Side-chain edits in an antibody Fv against a cupin type-2 domain-containing protein

Target, a cupin type-2 domain-containing protein: MPPAKINLAEKLNQFTEHWSPKIIAPYEDYQFKLAKLKGEFVWHSHPESDEAFLVLDGVLRLDFRDGSVSVGQGEMLVVPKGVEHKPSAEFPCQVMVLVRAGTVNTGNAPVSELTSDPTASI

Starting Fv, numbered sequentially along each chain: VH: QVQLVQSGAEVKKPGSSVKVSCKASGYTSSHIPVHWVRQAPGQGLEWMGEILPAFGLTDYNQRFKGRVTITADESTSTAYMELSSLRSEDTAVYYCARGDGTVADVLSIWGQGTLVTVSS VL: DIVMTQTPLSLSVTPGQPASISCRSSQSLLSFLGKNSLHWYLQKPGQSPQLLIYEASNRFSGVPDRFSGSGSGTDFTLKISRVEAEDVGVYYCMQSYHIRYTFGQGTKLEIK

Co-folded model of the target and the binder:
Amino acid sequence: MPPAKINLAEKLNQFTEHWSPKIIAPYEDYQFKLAKLKGEFVWHSHPESDEAFLVLDGVLRLDFRDGSVSVGQGEMLVVPKGVEHKPSAEFPCQVMVLVRAGTVNTGNAPVSELTSDPTASI
Amino acid sequence: QVQLVQSGAEVKKPGSSVKVSCKASGYTSSHIPVHWVRQAPGQGLEWMGEILPAFGLTDYNQRFKGRVTITADESTSTAYMELSSLRSEDTAVYYCARGDGTVADVLSIWGQGTLVTVSS
Amino acid sequence: DIVMTQTPLSLSVTPGQPASISCRSSQSLLSFLGKNSLHWYLQKPGQSPQLLIYEASNRFSGVPDRFSGSGSGTDFTLKISRVEAEDVGVYYCMQSYHIRYTFGQGTKLEIK
Repeated sequence: MPPAKINLAEKLNQFTEHWSPKIIAPYEDYQFKLAKLKGEFVWHSHPESDEAFLVLDGVLRLDFRDGSVSVGQGEMLVVPKGVEHKPSAEFPCQVMVLVRAGTVNTGNAPVSELTSDPTASI
Repeated sequence: QVQLVQSGAEVKKPGSSVKVSCKASGYTSSHIPVHWVRQAPGQGLEWMGEILPAFGLTDYNQRFKGRVTITADESTSTAYMELSSLRSEDTAVYYCARGDGTVADVLSIWGQGTLVTVSS
Repeated sequence: DIVMTQTPLSLSVTPGQPASISCRSSQSLLSFLGKNSLHWYLQKPGQSPQLLIYEASNRFSGVPDRFSGSGSGTDFTLKISRVEAEDVGVYYCMQSYHIRYTFGQGTKLEIK
């Protein structure tokens, strides 16, 4: 039996939350997640994981303390572990994220407000 | 089903502020935005802004920049819109609205509206 | 901001006859994944707005099949195949392609 194919557009139609990454597949000790992004998020970092963003639709802006990068459809960027960044999107943006299992989307941000469930899967 | 219940009508003087509440009943996700939309008498709908309750993340219509503040209290499932420095043209019905979880980025659930009257 | 322009602004229809409302956006609302972020609402007299059509052509739950939406990119149409008395009100298109939503001016539908 071959492994099941994952259709990203179909998975994206299964949730409506923003800034709430959903696990779609494991990859060793990493997980592929889908997320819907709009507006500005918070400054944060992930001290124990690199974080890859692959933009499926729209444009993701990543602000760093020393500059900004815009990542468009079909492009990707890897934020190294420990690097502080602030994601934003002027237009609703749909991304795939690759990050170690258990990573919280707000990382080590000083705000201890609600974060998305890092174990949420679809 | 989720229902949005807003605070009651208010009469205000020019220069004052108003704070309208919007309480959700039923299952709601804090990762679905709550929007505010207003409608002046005999006029169309005007989007004022939104909040994503989980993180307090807001975005505002630039027309209201500096006068509108949207907040949320997750412990009570309540969002608030405060409009300051009121003028007579701010007389309107103020709605809160959100998605119901089935379709992203639509306003499928609306509050009953709150009439705010600004008069001398 | 994305400007949404509706035509006509007012429409008077004999019961049982069709109605058609046009909405044009100042820029394309079509995503690379093929979604048009254009939605139609009805506000009946004295009521809050209600969602009719989402993503250009999908009827929302509970909406009668006499309502249909079409179009893509910048040009969109709402059609009512046979207007009924309960259809009176103001129809709005709205875009959610940008994080800051905008509505059309509204189209008032009345019965002759």

All structures, and all gains and losses in binding described here, are computational estimates rather than measurements.

The first mutant carries VH Thr102→Leu in CDR-H3, where the threonine only grazes target Thr16. Predicted affinity falls relative to the starting design, which remains the running best. The mutant has no reliable modelled placement, and so marginal an original contact does not explain the loss.

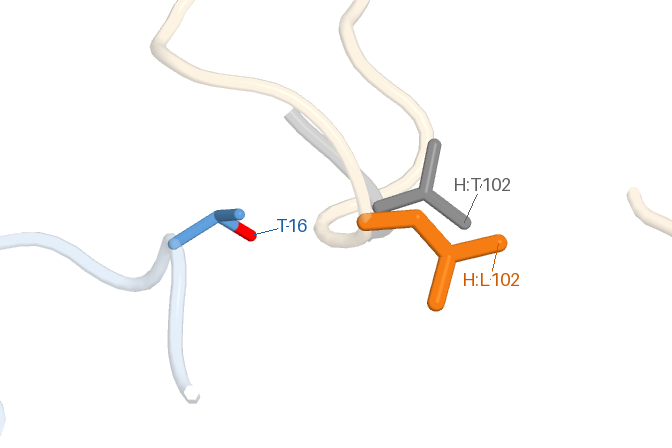
VH Thr102→Leu is overlaid on the earlier pose beside target Thr16, with the old side chain gray, the new one orange and the target blue. Dashes in these pictures mark polar contacts in a single prediction; the discussion ignores those that don't recur across predictions.

VL Ser31→Val + VL Tyr97→Phe alters a CDR-L1 serine that hydrogen-bonds to target Asp57 and a CDR-L3 tyrosine that rests against target Phe91. Computed binding goes down sharply, and no dependable complex emerges. Each edit removes a hydroxyl; losing the bond to the aspartate is a plausible cause, but the two effects cannot be separated.

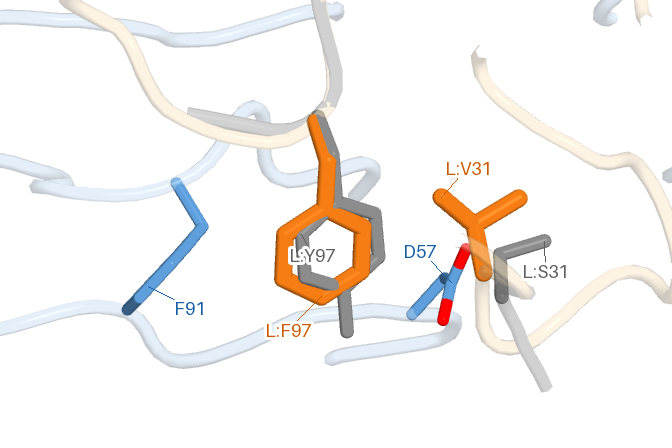
VL Ser31→Val + VL Tyr97→Phe is superimposed on the earlier pose with target Asp57 and Phe91.

In CDR-H1, VH His31→Phe replaces a ring that lies against target Glu17, Ser20 and Ser116, at a position whose backbone hydrogen-bonds to that of target His18. The modelled interaction gets stronger, and this mutant becomes the running best. Phenylalanine keeps the same contacts, so its slightly larger, less polar ring may fill the space better or shed water more easily.

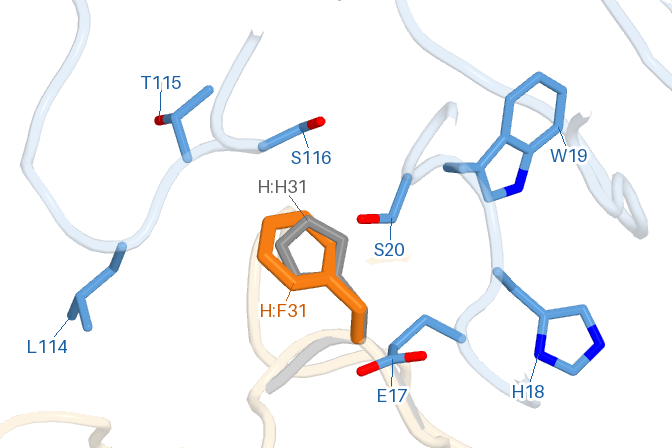
VH His31→Phe is shown with target Glu17 to Ser20 and Leu114 to Ser116.

VH Phe55→Tyr adds a hydroxyl to a CDR-H2 ring nestled against target Trp19, Phe41 and Thr106. Predicted affinity falls steeply below that of the running best. The new contacts are uncertain, but this largely aromatic patch may lack room or a hydrogen-bonding partner for the hydroxyl.

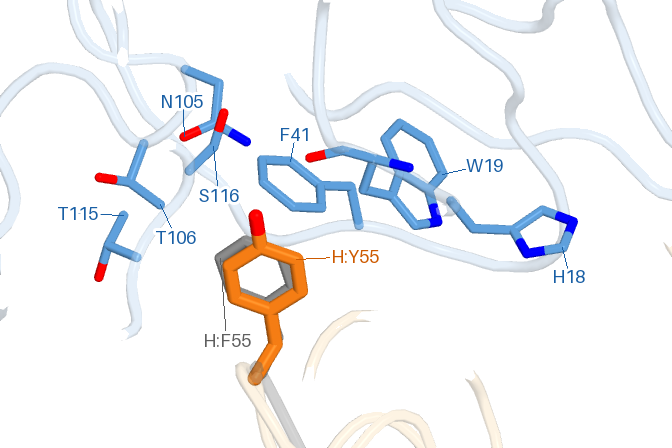
VH Phe55→Tyr is overlaid on the earlier pose near target Trp19, Phe41 and Thr106.

The next mutant is VH Leu52→Glu + VH Ala104→Phe. The CDR-H2 leucine touches target His18 and Trp19, and the CDR-H3 alanine touches target Thr16. The modelled interaction gets much weaker, with no well-defined binding mode. Burying a charge beside the tryptophan, crowding a ring into the alanine's space, or both could be responsible.

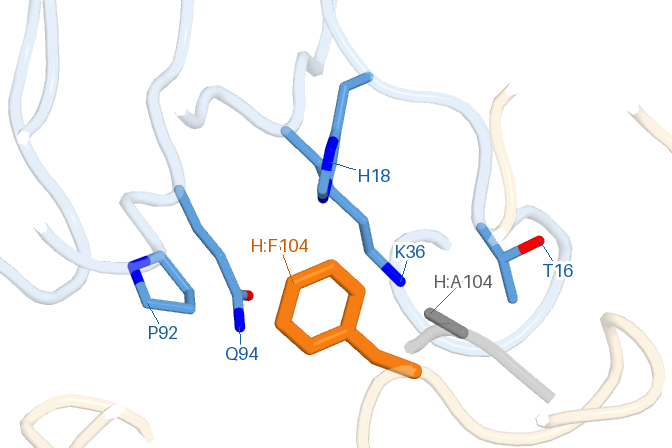
VH Ala104→Phe appears with target Thr16, His18, Lys36, Pro92 and Gln94.

VH Phe55→Met puts a flexible chain in place of the ring that meets target Trp19, Phe41 and Thr106. Computed binding goes down by a wide margin, and the Fv cannot be placed reliably. Hydrophobicity alone seems insufficient: together with the tyrosine result, this suggests a preference for the shape of an unsubstituted phenyl ring.

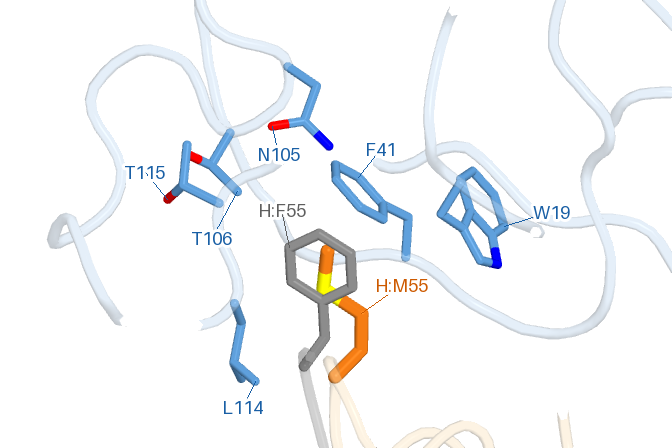
VH Phe55→Met is drawn with target residues including Trp19, Phe41 and Thr106.

VL Ile99→Thr changes a CDR-L3 residue that sits against target Lys38, Glu90 and Phe91 and shares a backbone hydrogen bond with that glutamate. Predicted affinity falls markedly. No trustworthy arrangement is found, but the smaller, more polar threonine probably covers the target's ring and the aliphatic parts of its charged side chains less well.

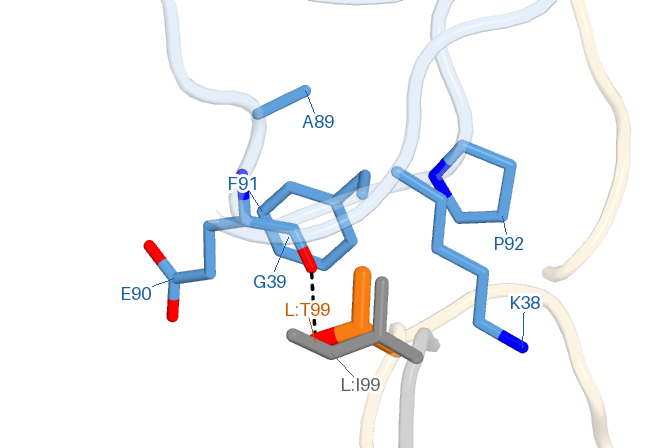
VL Ile99→Thr is shown near target Lys38, Gly39 and Ala89 to Pro92.

In CDR-H3, VH Asp105→Ser removes a carboxylate that hydrogen-bonds to target His18 and forms a salt bridge with target Lys38. The modelled interaction becomes far weaker, and its geometry is unresolved. Serine is neutral and shorter, so it cannot keep the salt bridge and may not reach the histidine.

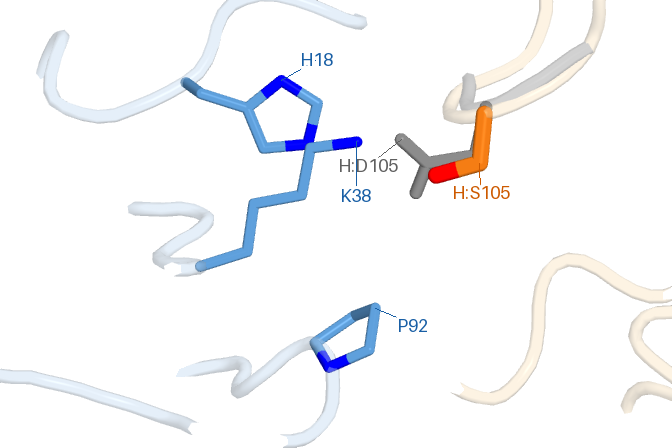
VH Asp105→Ser is superimposed on the earlier pose with target His18, Lys38 and Pro92.

VH Phe31→Lys + VL His98→Asn involves both chains. The phenylalanine lies along target Glu17, Ser20 and Ser116, while the CDR-L3 histidine hydrogen-bonds to target Glu90 and leans on target Phe91. Computed binding goes down heavily, leaving no credible pose. Both positions lose a ring, which may cost more packing than a lysine near target Glu17 could repay, though neither edit is isolated.

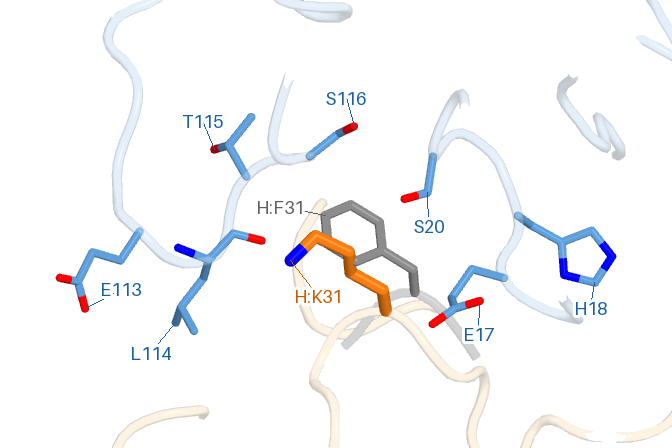
VH Phe31→Lys is overlaid on the earlier pose near target Glu17, His18, Ser20 and Ser116.

VL Tyr101→Asp replaces the CDR-L3 tyrosine that hydrogen-bonds to target Lys38. A large fall in predicted affinity follows, with no settled structure to inspect. Although its charge complements lysine, aspartate is probably too short to reach from here, and it vacates the space that the ring fills.

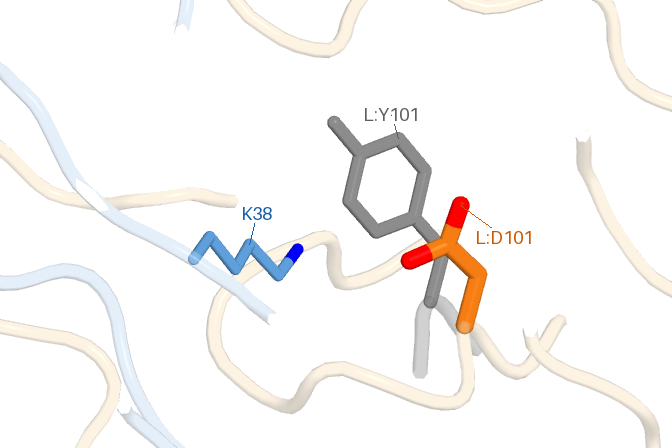
VL Tyr101→Asp appears with target Lys38.

VH His35→Glu + VH Ala54→Ile edits a CDR-H1 histidine in faint contact with target Lys38 and a CDR-H2 alanine that just brushes target Leu114. The modelled interaction gets much weaker. Yet the glutamate forms a salt bridge with that lysine, the isoleucine settles against the leucine, and VH Phe31 gains contact with target Trp19. These contacts do not explain the loss. One possibility is repulsion among acids, since VH Glu50 and VH Asp105 already engage the same lysine.

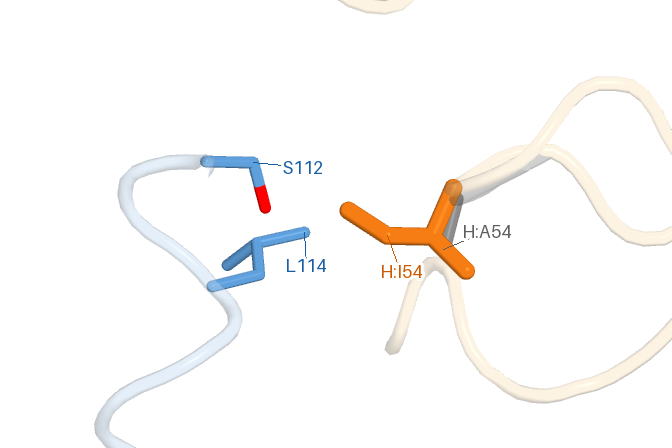
VH Ala54→Ile is drawn with target Ser112 and Leu114.

VH Leu52→Ile moves the branch point of the side chain touching target His18 and Trp19. Computed binding goes down sharply, and the mutant's placement is uncertain. Size and hydrophobicity hardly change, which suggests that branching next to the backbone fits poorly here or disturbs the loop.

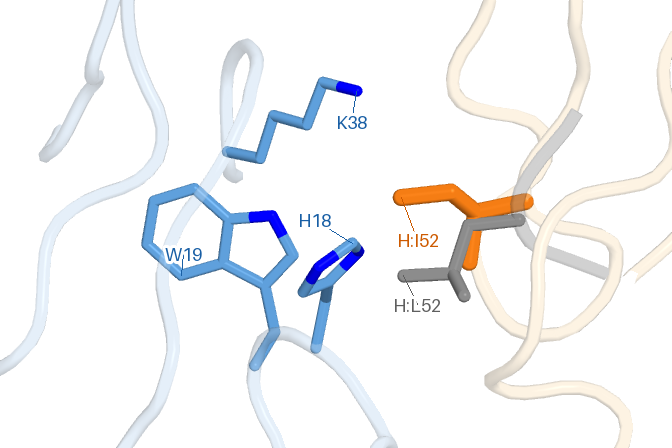
VH Leu52→Ile is shown with target His18, Trp19 and Lys38.

VH Phe31→Tyr + VH Pro33→Tyr lies within CDR-H1, where the phenylalanine contacts target Glu17, Ser20 and Ser116 and the proline contacts target His18. Predicted affinity rises, and both edits pass into the running best. VH Tyr31 retains the earlier contacts and adds hydrogen bonds to the backbone of target Leu114, Thr115 and Ser116. VH Tyr33 lies against target His18 and Lys38 and hydrogen-bonds to the lysine's backbone. Pairing hydroxyls with available backbone groups in the target's loops probably helps, although each edit's share is unknown.

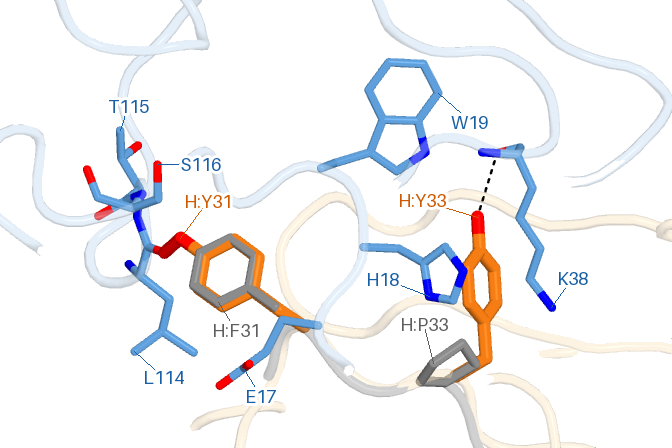
VH Phe31→Tyr + VH Pro33→Tyr appears with target Glu17 to Trp19, Lys38 and Leu114 to Ser116.

VH Tyr33→Gly + VH Phe55→Ile exchanges the tyrosine at target His18 and Lys38 and the phenylalanine at target Trp19, Phe41 and Thr106. Against the new running best, the modelled interaction gets weaker. Glycine makes no lasting contact, while isoleucine keeps both aromatic partners and trades target Thr106 for Leu114. VH Tyr31 now touches target Trp19, but VL Tyr101 loses its hydrogen bond to target Lys38. A looser hold around that lysine may contribute, as may the changed shape at VH position 55.

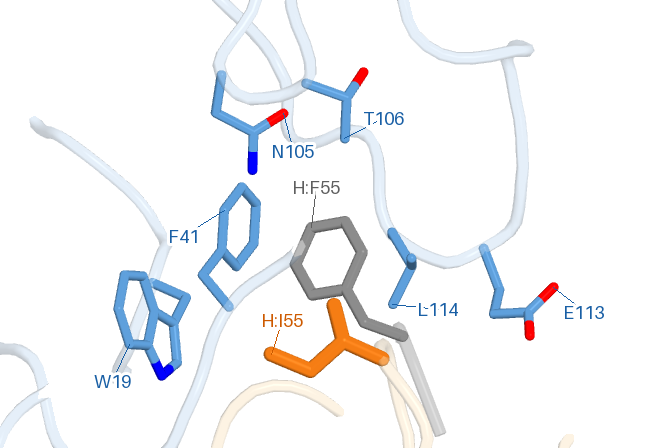
VH Phe55→Ile is drawn near target Trp19, Phe41, Thr106 and Leu114.

VH Asp105→Val substitutes a nonpolar side chain for the aspartate bonded to target His18 and Lys38. Predicted affinity falls greatly, and no reliable complex is obtained. Valine's side chain can form neither a hydrogen bond nor a salt bridge, so, as with serine, the missing carboxylate is the likely cause.

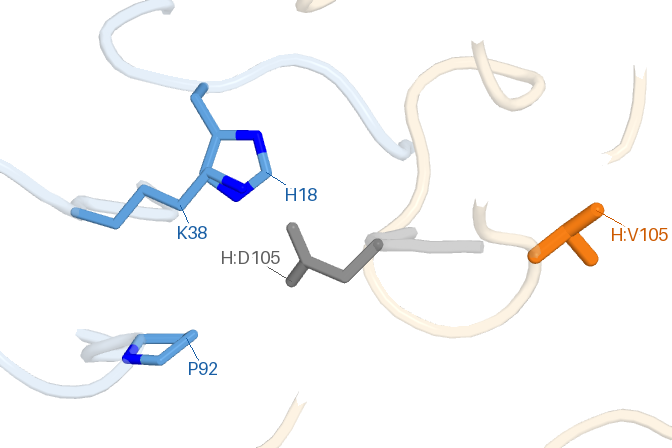
VH Asp105→Val is overlaid on the earlier pose with target His18, Lys38 and Pro92.

The best design overall differs from the start by VH His31→Tyr + VH Pro33→Tyr. Its predicted affinity is far higher than that of the starting Fv, and its interface is modelled with moderate confidence.

Final Fv: VH: QVQLVQSGAEVKKPGSSVKVSCKASGYTSSYIYVHWVRQAPGQGLEWMGEILPAFGLTDYNQRFKGRVTITADESTSTAYMELSSLRSEDTAVYYCARGDGTVADVLSIWGQGTLVTVSS VL: DIVMTQTPLSLSVTPGQPASISCRSSQSLLSFLGKNSLHWYLQKPGQSPQLLIYEASNRFSGVPDRFSGSGSGTDFTLKISRVEAEDVGVYYCMQSYHIRYTFGQGTKLEIK

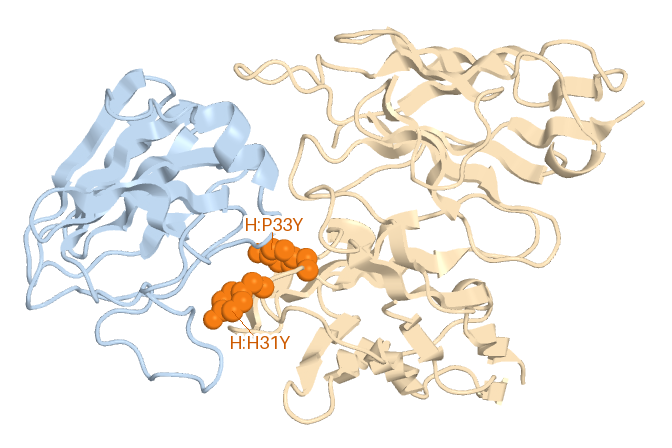
The final complex is shown with the target pale blue, the Fv pale orange and the side chains that differ from the start as orange spheres.

Against this target, the predictions favor aromatic residues in CDR-H1. Phenylalanine outperforms histidine at VH position 31, and tyrosines at VH positions 31 and 33 together do better still, combining ring packing with hydrogen bonds to the target's backbone. Around target Lys38, they favor keeping the carboxylate of VH Asp105, the reach of VL Tyr101 and the nonpolar bulk of VL Ile99, alongside the untested salt bridge from VH Glu50. At the patch formed by target Trp19 and Phe41, they favor the particular hydrophobic shapes of VH Leu52 and VH Phe55. Hydrogen bonds from VL Ser31 to target Asp57 and from VL His98 to target Glu90 also seem worth keeping, though that evidence comes only from paired edits. The predictions argue against even conservative swaps at the aromatic patch, against removing existing partners of target Lys38 or adding acids near it, and, more tentatively, against bulkier CDR-H3 residues beside target Thr16.